Interviewer: The target is a histidine phosphatase family protein from a Chitinophagaceae bacterium: MKYAISFCFCLMLLGVKAQTTTIILLRHAEKDTTQQTAMMKANPPLTAAGELRASKLLTVLKAYRPDIIYSTNFTRTKATVTPLAQKFNKEIQLYDAKDLVKFAAELEAQKGKTMVVAGHSNTTPALVNLLIKQTKYKDLPDSIYNKFWIVTITNGVATEQVVEY

The starting design is a 79-residue minibinder: MSDEEIVREARKQAEKGREKVEEFERRPPRREELDELEDILFSAAFRLDNYGSLDPDLGRELKDLFDAALEEFRKYFDI

A model of the two together, with the target as the first chain:
């Protein structure tokens, strides 16, 4: 009588789970349109209201711990994420919004990370569309500073939500 | 560098920049040319702010270039 007791190998699935990439994409906060110099007209800072909105991200995004914080190289976009960057001791990483296809690929390659991306009324929704692989979102109206997207990617499948803040 | 040298060089660069912006007004810049448009805009802004009062013709030329470059650039970034 040959009954070999089959030991069930318990695969320890600890540390083997689907990685979720989280990308929080936002337009810069309220810009100052009272430009005094040509340089400030080309690269306006935030208003006082814009600085308050930038600080509000600390509360609105309290559930997230960014691994990387990205911005275009403009005063208003960098200032929008500066409170987050200071809170998490992150140096703001610059990206080139003139090649969003390349940048979308860079974001997708950052598997399992939480990333914050500051951009513009046109480039931010365009980047969301690239990440979700759909032409779903149009440019934000010039007056709209109170929205961001959360894009999550799990096993190559992207979903998004729009948040007002 | 003397004021005269600054004015001469700035006028030369403003003429080159204006020609390039006029090209972009007639056809959209390619992706790699957006860097050039950005450089024209910010160089014009810097020269206008720092050198625009050195010579009335330079000041006018830099203002015209800056305004044109800004209008063209804002098609690609919200300013």
């Amino acid at each position: 009588m040959k009954y070999a007791i089959s030991f069930c190998f318990c695969l320890m699935l600890l540390g083997v789970k689907a990685q979720t990439t989280t990308i929080i994409l936002l337009r810069h906060a309220e810009k100052d349109t009272t430009q005094q110099t040509a340089m400030m007209k080309a690269n306006p800072p935030l208003t006082a209201a814009g600085e308050l909105r930038a600080s509000k991200l600390l509360t609105v995004l309290k559930a997230y711990r960014p691994d990387i914080i990205y911005s275009t190289n403009f005063t208003r976009t960098k200032a929008t994420v500066t409170p987050l960057a200071q809170k998490f001791n992150k140096e703001i990483q610059l990206y080139d919004a003139k090649d969003l296809v390349k940048f979308a690929a860079e974001l997708e390659a950052q598997k399992g990370k939480t990333m914050v991306v500051a951009g513009h009324s046109n480039t931010t929704p365009a980047l969301v569309n690239l990440l979700i692989k759909q032409t779903k979102y149009k440019d934000l109206p010039d007056s709209i500073y109170n929205k961001f997207w959360i894009v999550t990617i799990t096993n190559g499948v992207a979903t998004e939500q729009v948040v007002e803040y | 560098m003397s004021d005269e040298e600054i004015v001469r060089e700035a006028r030369k660069q403003a003429e080159k920049g204006r020609e390039k912006v006029e090209e972009f007004e007639r056809r959209p810049p390619r992706r790699e040319e957006l860097d050039e448009l950005e450089d024209i805009l910010f160089s014009a802004a810097f020269r206008l702010d720092n050198y625009g009062s050195l010579d009335p013709d330079l000041g006018r030329e830099l203002k015209d270039l800056f305004d044109a470059a800004l209008e063209e650039f804002r098609k690609y970034f919200d300013i």

How does it sit?

Designer: Its second and third helices face the target. Binder Leu41, Phe42, Ala45, Leu48, Asp49 and Phe66 gather around a helical patch containing target Ala38, Met39 and Ala42. Binder Asp35 and Glu38 form salt bridges with target Lys98, while Asp78, in the binder's tail, reaches target Arg27, His28, Arg76 and His120. These structures and all the binding outcomes are computed predictions, not measurements.

Interviewer: Sort D49L into one of three bins: stronger binder, weaker binder, or no change.

Designer: A far weaker binder, by prediction. Binder Asp49 rests against target Thr37 and Ala38 and hydrogen-bonds to the backbone of Ala38 and Met39. Leucine is similar in size but cannot accept those bonds, which may be why the variant has no reliable placement.

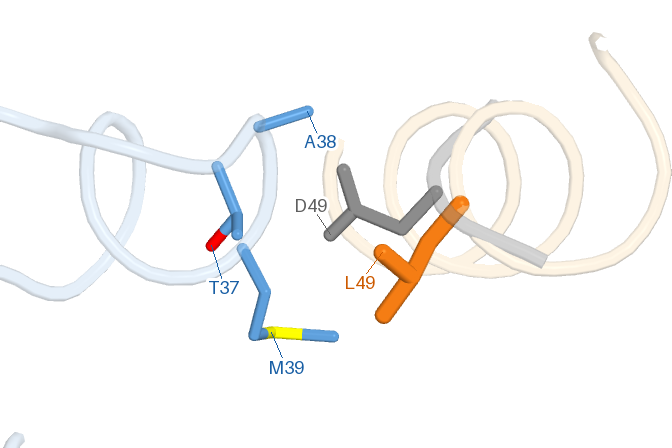
D49L is overlaid on the earlier design's pose, with the old side chain gray, the new one orange, and target Thr37, Ala38 and Met39 blue. Throughout, dashed lines are the polar contacts of just the one model drawn; some don't hold up in repeat predictions, and the text doesn't count them.

Interviewer: Rate L41Y as positive, negative, or null for affinity.

Designer: Negative, the prediction says. Binder Leu41 touches target Ala42. Tyrosine keeps that contact and adds a hydrogen bond to the same residue's backbone, so the contacts don't explain the decline. An extra bond doesn't guarantee a gain.

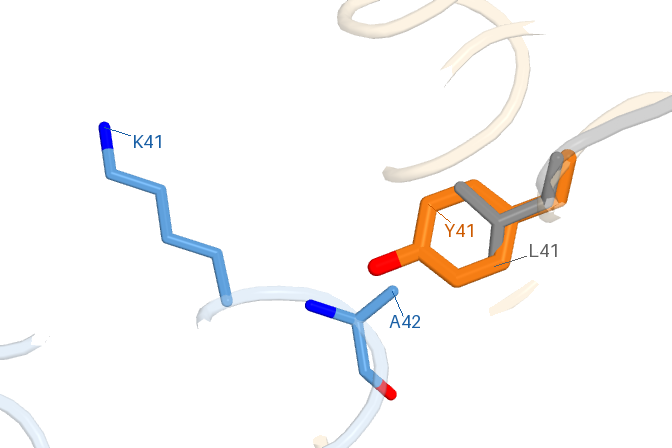
L41Y is shown beside target Lys41 and Ala42.

Interviewer: Is binding diminished in the F77Q variant?

Designer: Yes, predicted binding is diminished. Binder Phe77, in the third helix, lies against target Phe74, Ala97, Lys98 and His120. Glutamine instead hydrogen-bonds to a different patch, target Ser55 and Thr59. Binder Arg31, Phe66 and Tyr76 also lose contacts with target Asp99, Lys41 and Asn122, respectively. The ring may help seat this design.

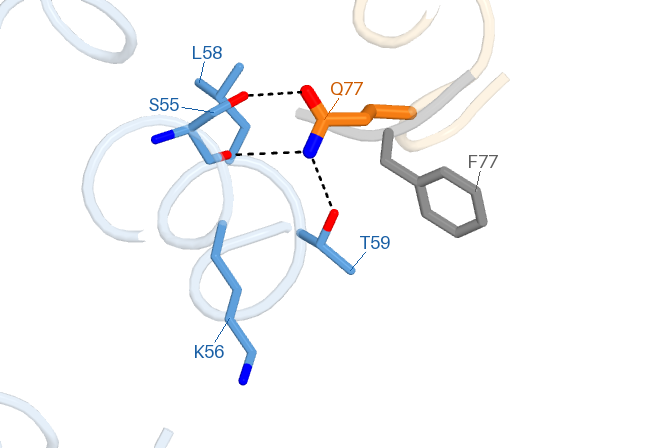
F77Q appears near target Ser55 and Thr59, with the old binder overlaid on the new pose.

Interviewer: Which bin takes F42Y/A45K/L70F: stronger, weaker, or unchanged?

Designer: Much weaker, as modelled, with no dependable pose. Binder Phe42 nestles among target Met39, Ala42, Asn43 and Phe74; binder Ala45 meets target Ala38 and Met39; binder Leu70 only grazes target Lys41 and Ala42. Every mutation adds bulk, so crowding is plausible, but none can be singled out.

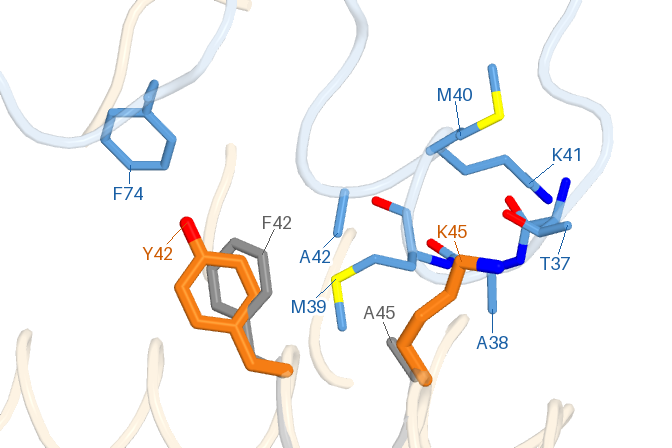
F42Y and A45K are laid onto the earlier pose beside target Thr37 through Ala42 and Phe74.

Interviewer: Is L34F/F77Y/D78L positive, negative, or null for affinity?

Designer: Strongly negative in the prediction, and its placement is uncertain. Binder Leu34 and Phe77 both touch target Lys98. Binder Asp78 forms salt bridges with target Arg27 and Arg76 and hydrogen bonds with His28, His120 and Ser121. Leucine's side chain can do neither, making it a suspect, though this trial doesn't isolate it.

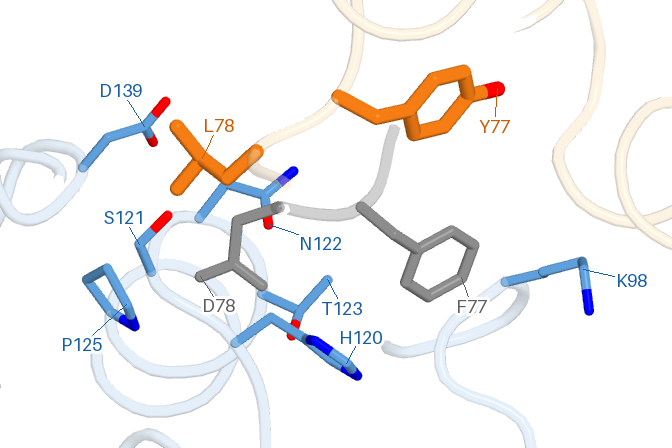
D78L and F77Y are placed on the earlier pose near target Lys98, His120, Ser121 and Asn122.

Interviewer: Does F66W diminish binding?

Designer: Yes, it is expected to. Binder Phe66, in the third helix, covers target Ala38, Lys41 and Ala42. Tryptophan loses the Ala42 contact, and binder Asp78 stops nestling against target His28. The larger ring may shift the fit.

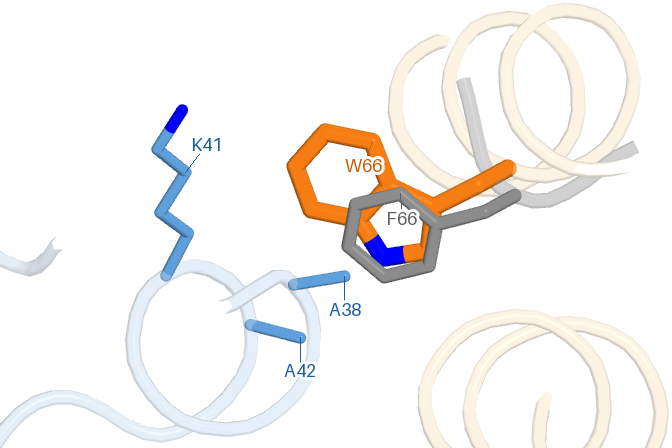
F66W is shown with target Ala38, Lys41 and Ala42.

Interviewer: Sort A45V: stronger, weaker, or no change.

Designer: Predicted to be far weaker. Binder Ala45, in the second helix, sits directly against target Ala38 and Met39, and with valine no convincing arrangement emerges. There is probably little room beyond a methyl group, and valine also suits helices less well.

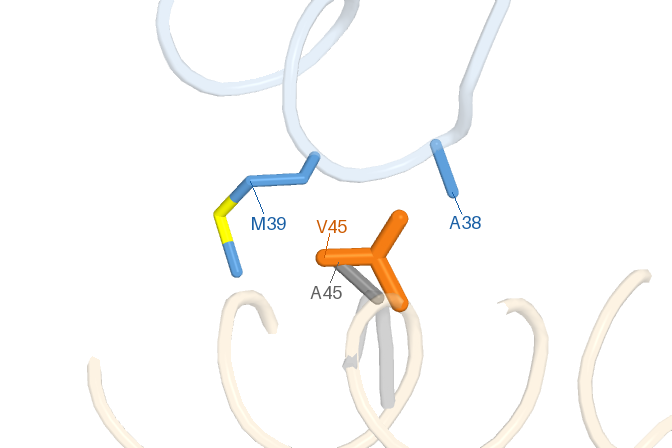
A45V is superimposed on the earlier pose beside target Ala38 and Met39.

Interviewer: How does D49S rate: positive, negative, or null?

Designer: Sharply negative for computed affinity, with no settled pose. Serine can hydrogen-bond, but it is shorter than aspartate and uncharged. Holding the backbone of target Ala38 and Met39 seems to take more than polarity.

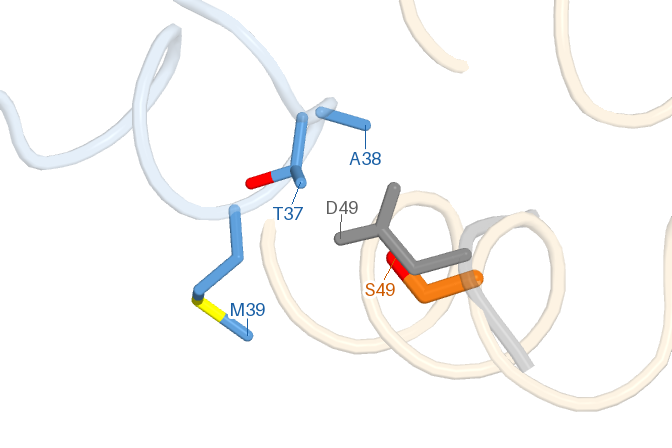
D49S is set on the earlier pose near target Thr37, Ala38 and Met39.

Interviewer: Is binding diminished with D49A?

Designer: Yes, greatly, according to the prediction, and the binder cannot be placed reliably. Alanine suits a helix and is unlikely to crowd anything, which points to the missing bonds between binder Asp49 and the target backbone as the cause.

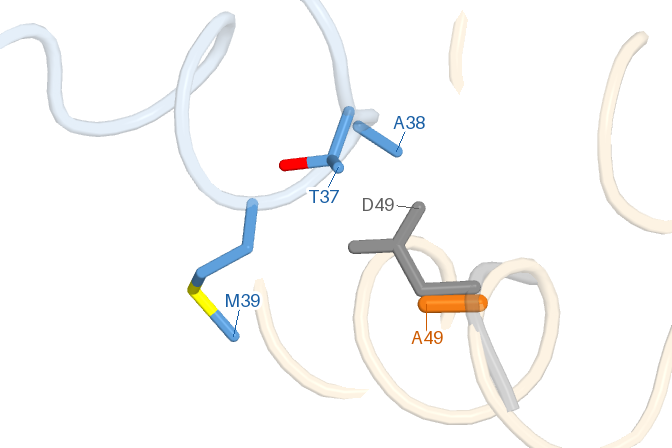
D49A is overlaid on the earlier pose with target Thr37, Ala38 and Met39.

Interviewer: Where does D49V/D67N/L70W belong: stronger, weaker, or unchanged?

Designer: Far weaker, as predicted binding goes, with no trustworthy pose. Before mutation, binder Asp67 has no lasting target contact and Leu70 only brushes the surface. Losing Asp49 could suffice, given the single mutations there, but the other two may contribute.

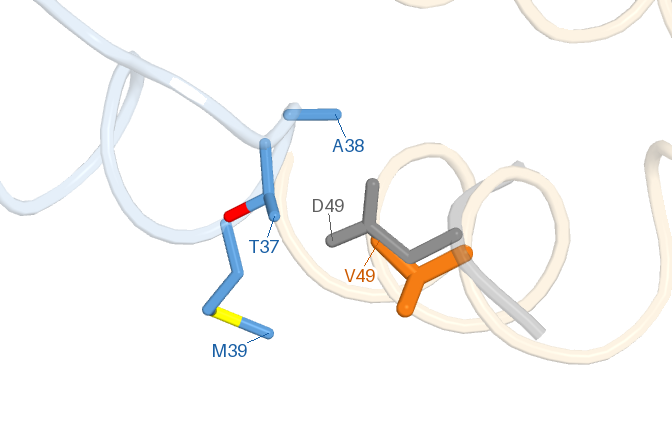
D49V is drawn on the earlier pose beside target Thr37, Ala38 and Met39.

Interviewer: Rate F66H: positive, negative, or null.

Designer: Heavily negative for modelled affinity, leaving the binder's position unresolved. Histidine offers target Ala38, Lys41 and Ala42 a smaller, more polar ring. Together with the tryptophan trial, this suggests that both phenylalanine's size and its hydrophobicity matter.

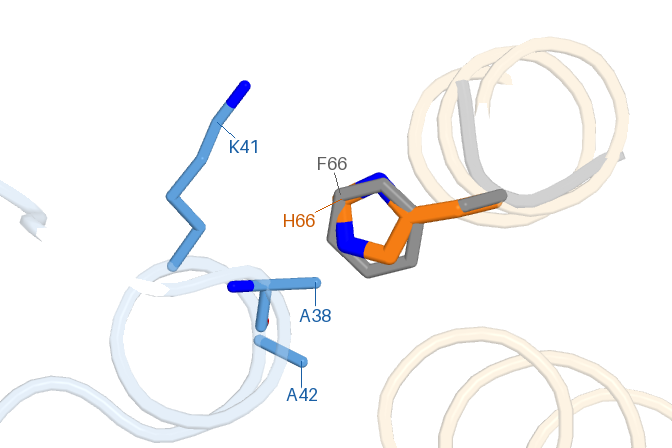
F66H is laid onto the earlier pose near target Ala38, Lys41 and Ala42.

Interviewer: Is binding diminished in A45R/L48V/F77N?

Designer: Yes, predicted binding falls steeply, and no clear pose emerges. Arginine puts a long, charged chain where binder Ala45 meets target Ala38 and Met39. Valine shortens binder Leu48, which also touches target Ala38, and asparagine removes the ring beside target Phe74. Any of these could hurt.

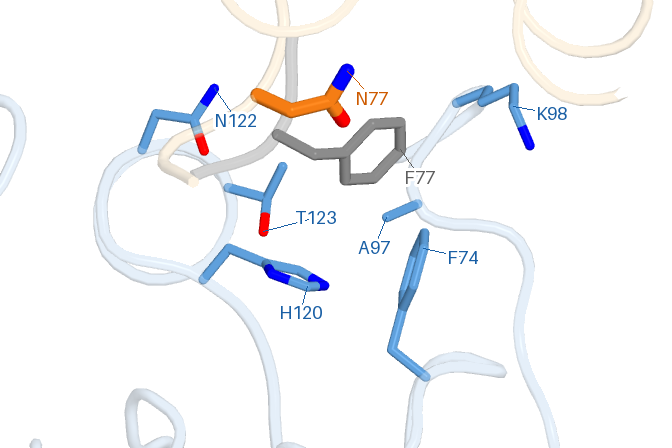
F77N is placed on the earlier pose among target Phe74, Ala97, Lys98 and His120.

Interviewer: Sort D3P/R31K/E61R: stronger, weaker, or no change.

Designer: A far stronger binder, by prediction. It becomes the best design so far, and all three mutations carry forward. Binder Lys31, in the second helix, keeps arginine's contact with target Lys98 and salt bridge with target Asp99. Binder positions 3 and 61, in the first and third helices, have no steady contact before or after. Binder Asp35 is no longer close to target Asp96, which may ease repulsion, but the contacts don't fully explain so large a gain, and no single mutation can claim it.

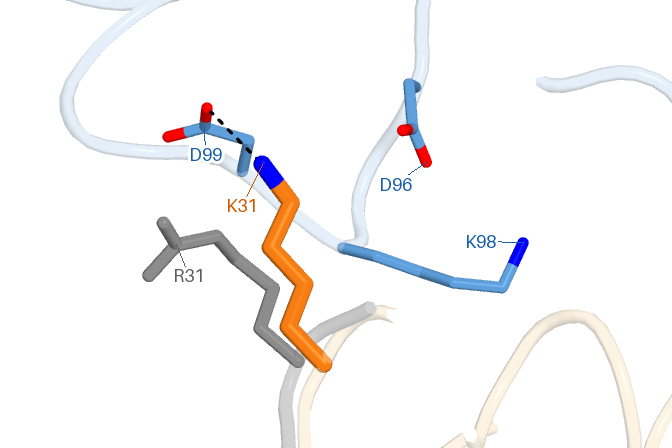
R31K is shown with target Asp96, Lys98 and Asp99.

Interviewer: On that background, is K20L positive, negative, or null?

Designer: Positive for predicted affinity, so it joins the best design so far. Neither lysine nor leucine at this first-helix position keeps contact with the target, and binder Tyr76 loses its backbone hydrogen bond to target Asn122. The contacts don't explain the gain; leucine might stabilize the binder's own fold.

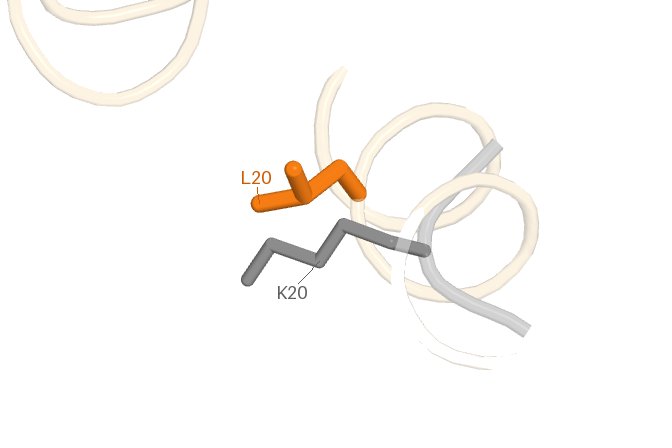
K20L is shown with the old binder overlaid on the new pose and no target residue near enough to draw.

Interviewer: Does adding L34F/F42L/D78S diminish binding?

Designer: Yes, severely in the prediction, with no credible pose, so these are dropped. In the best design so far, binder Asp78 forms salt bridges with target Arg27 and Lys31, which serine cannot replace. The binder also loses its Phe42 ring and gains bulk beside target Lys98, so the cause stays unassigned.

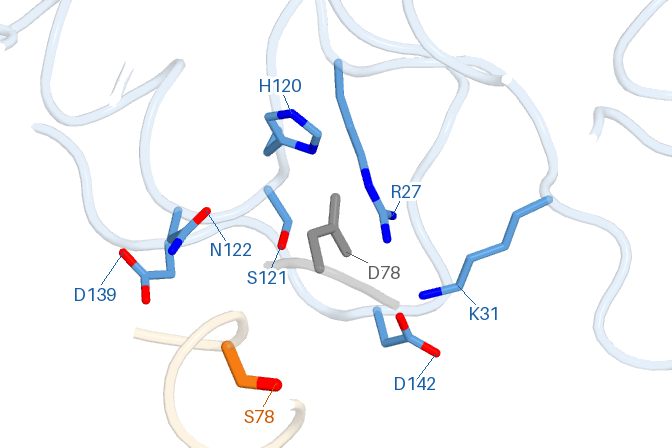
D78S is overlaid on the earlier pose near target Arg27, Lys31, His120 and Ser121.

Interviewer: Which design is best overall?

Designer: The one carrying D3P/K20L/R31K/E61R. It is predicted to bind far better than the start, with a confidently modelled interface: MSPEEIVREARKQAEKGRELVEEFERRPPRKEELDELEDILFSAAFRLDNYGSLDPDLGRRLKDLFDAALEEFRKYFDI

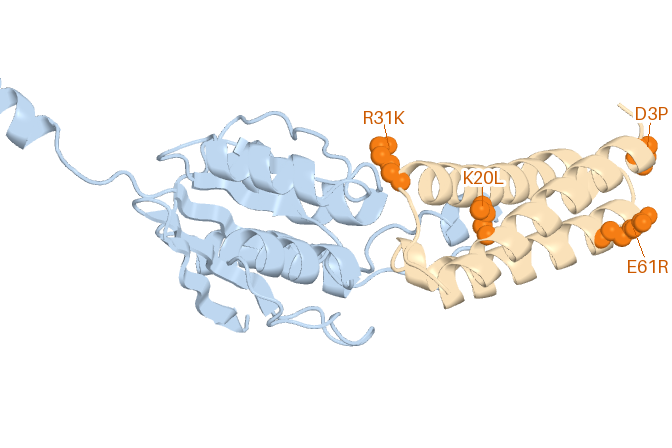
The final complex shows the target in pale blue and the binder in pale orange, with side chains that differ from the start as orange spheres.

Interviewer: What does this target want from a binder?

Designer: Around target Ala38, Met39 and Ala42, the predictions favor a close fit: aspartate at binder position 49 to bond with the backbone, a small alanine at 45, phenylalanine at 66, and leucine over tyrosine at 41. Single mutations support each choice. Binder Phe42, Leu48 and Leu70 complete that hydrophobic face, though they are only changed in combinations.

They also favor complementary charges. In the final design, binder Asp35 and Glu38 pair with target Lys98, binder Lys31 with target Asp96, and binder Asp78 with the target's own Arg27 and Lys31, although no trial isolates these pairs. Phenylalanine is preferred to glutamine at binder position 77, even though its only final contact is a backbone hydrogen bond to target Arg76.

Avoid removing the acid at 49, enlarging 45, or putting a bigger or more polar ring at 66. The predicted gains come with that central face intact and mutations at its edge or away from the target.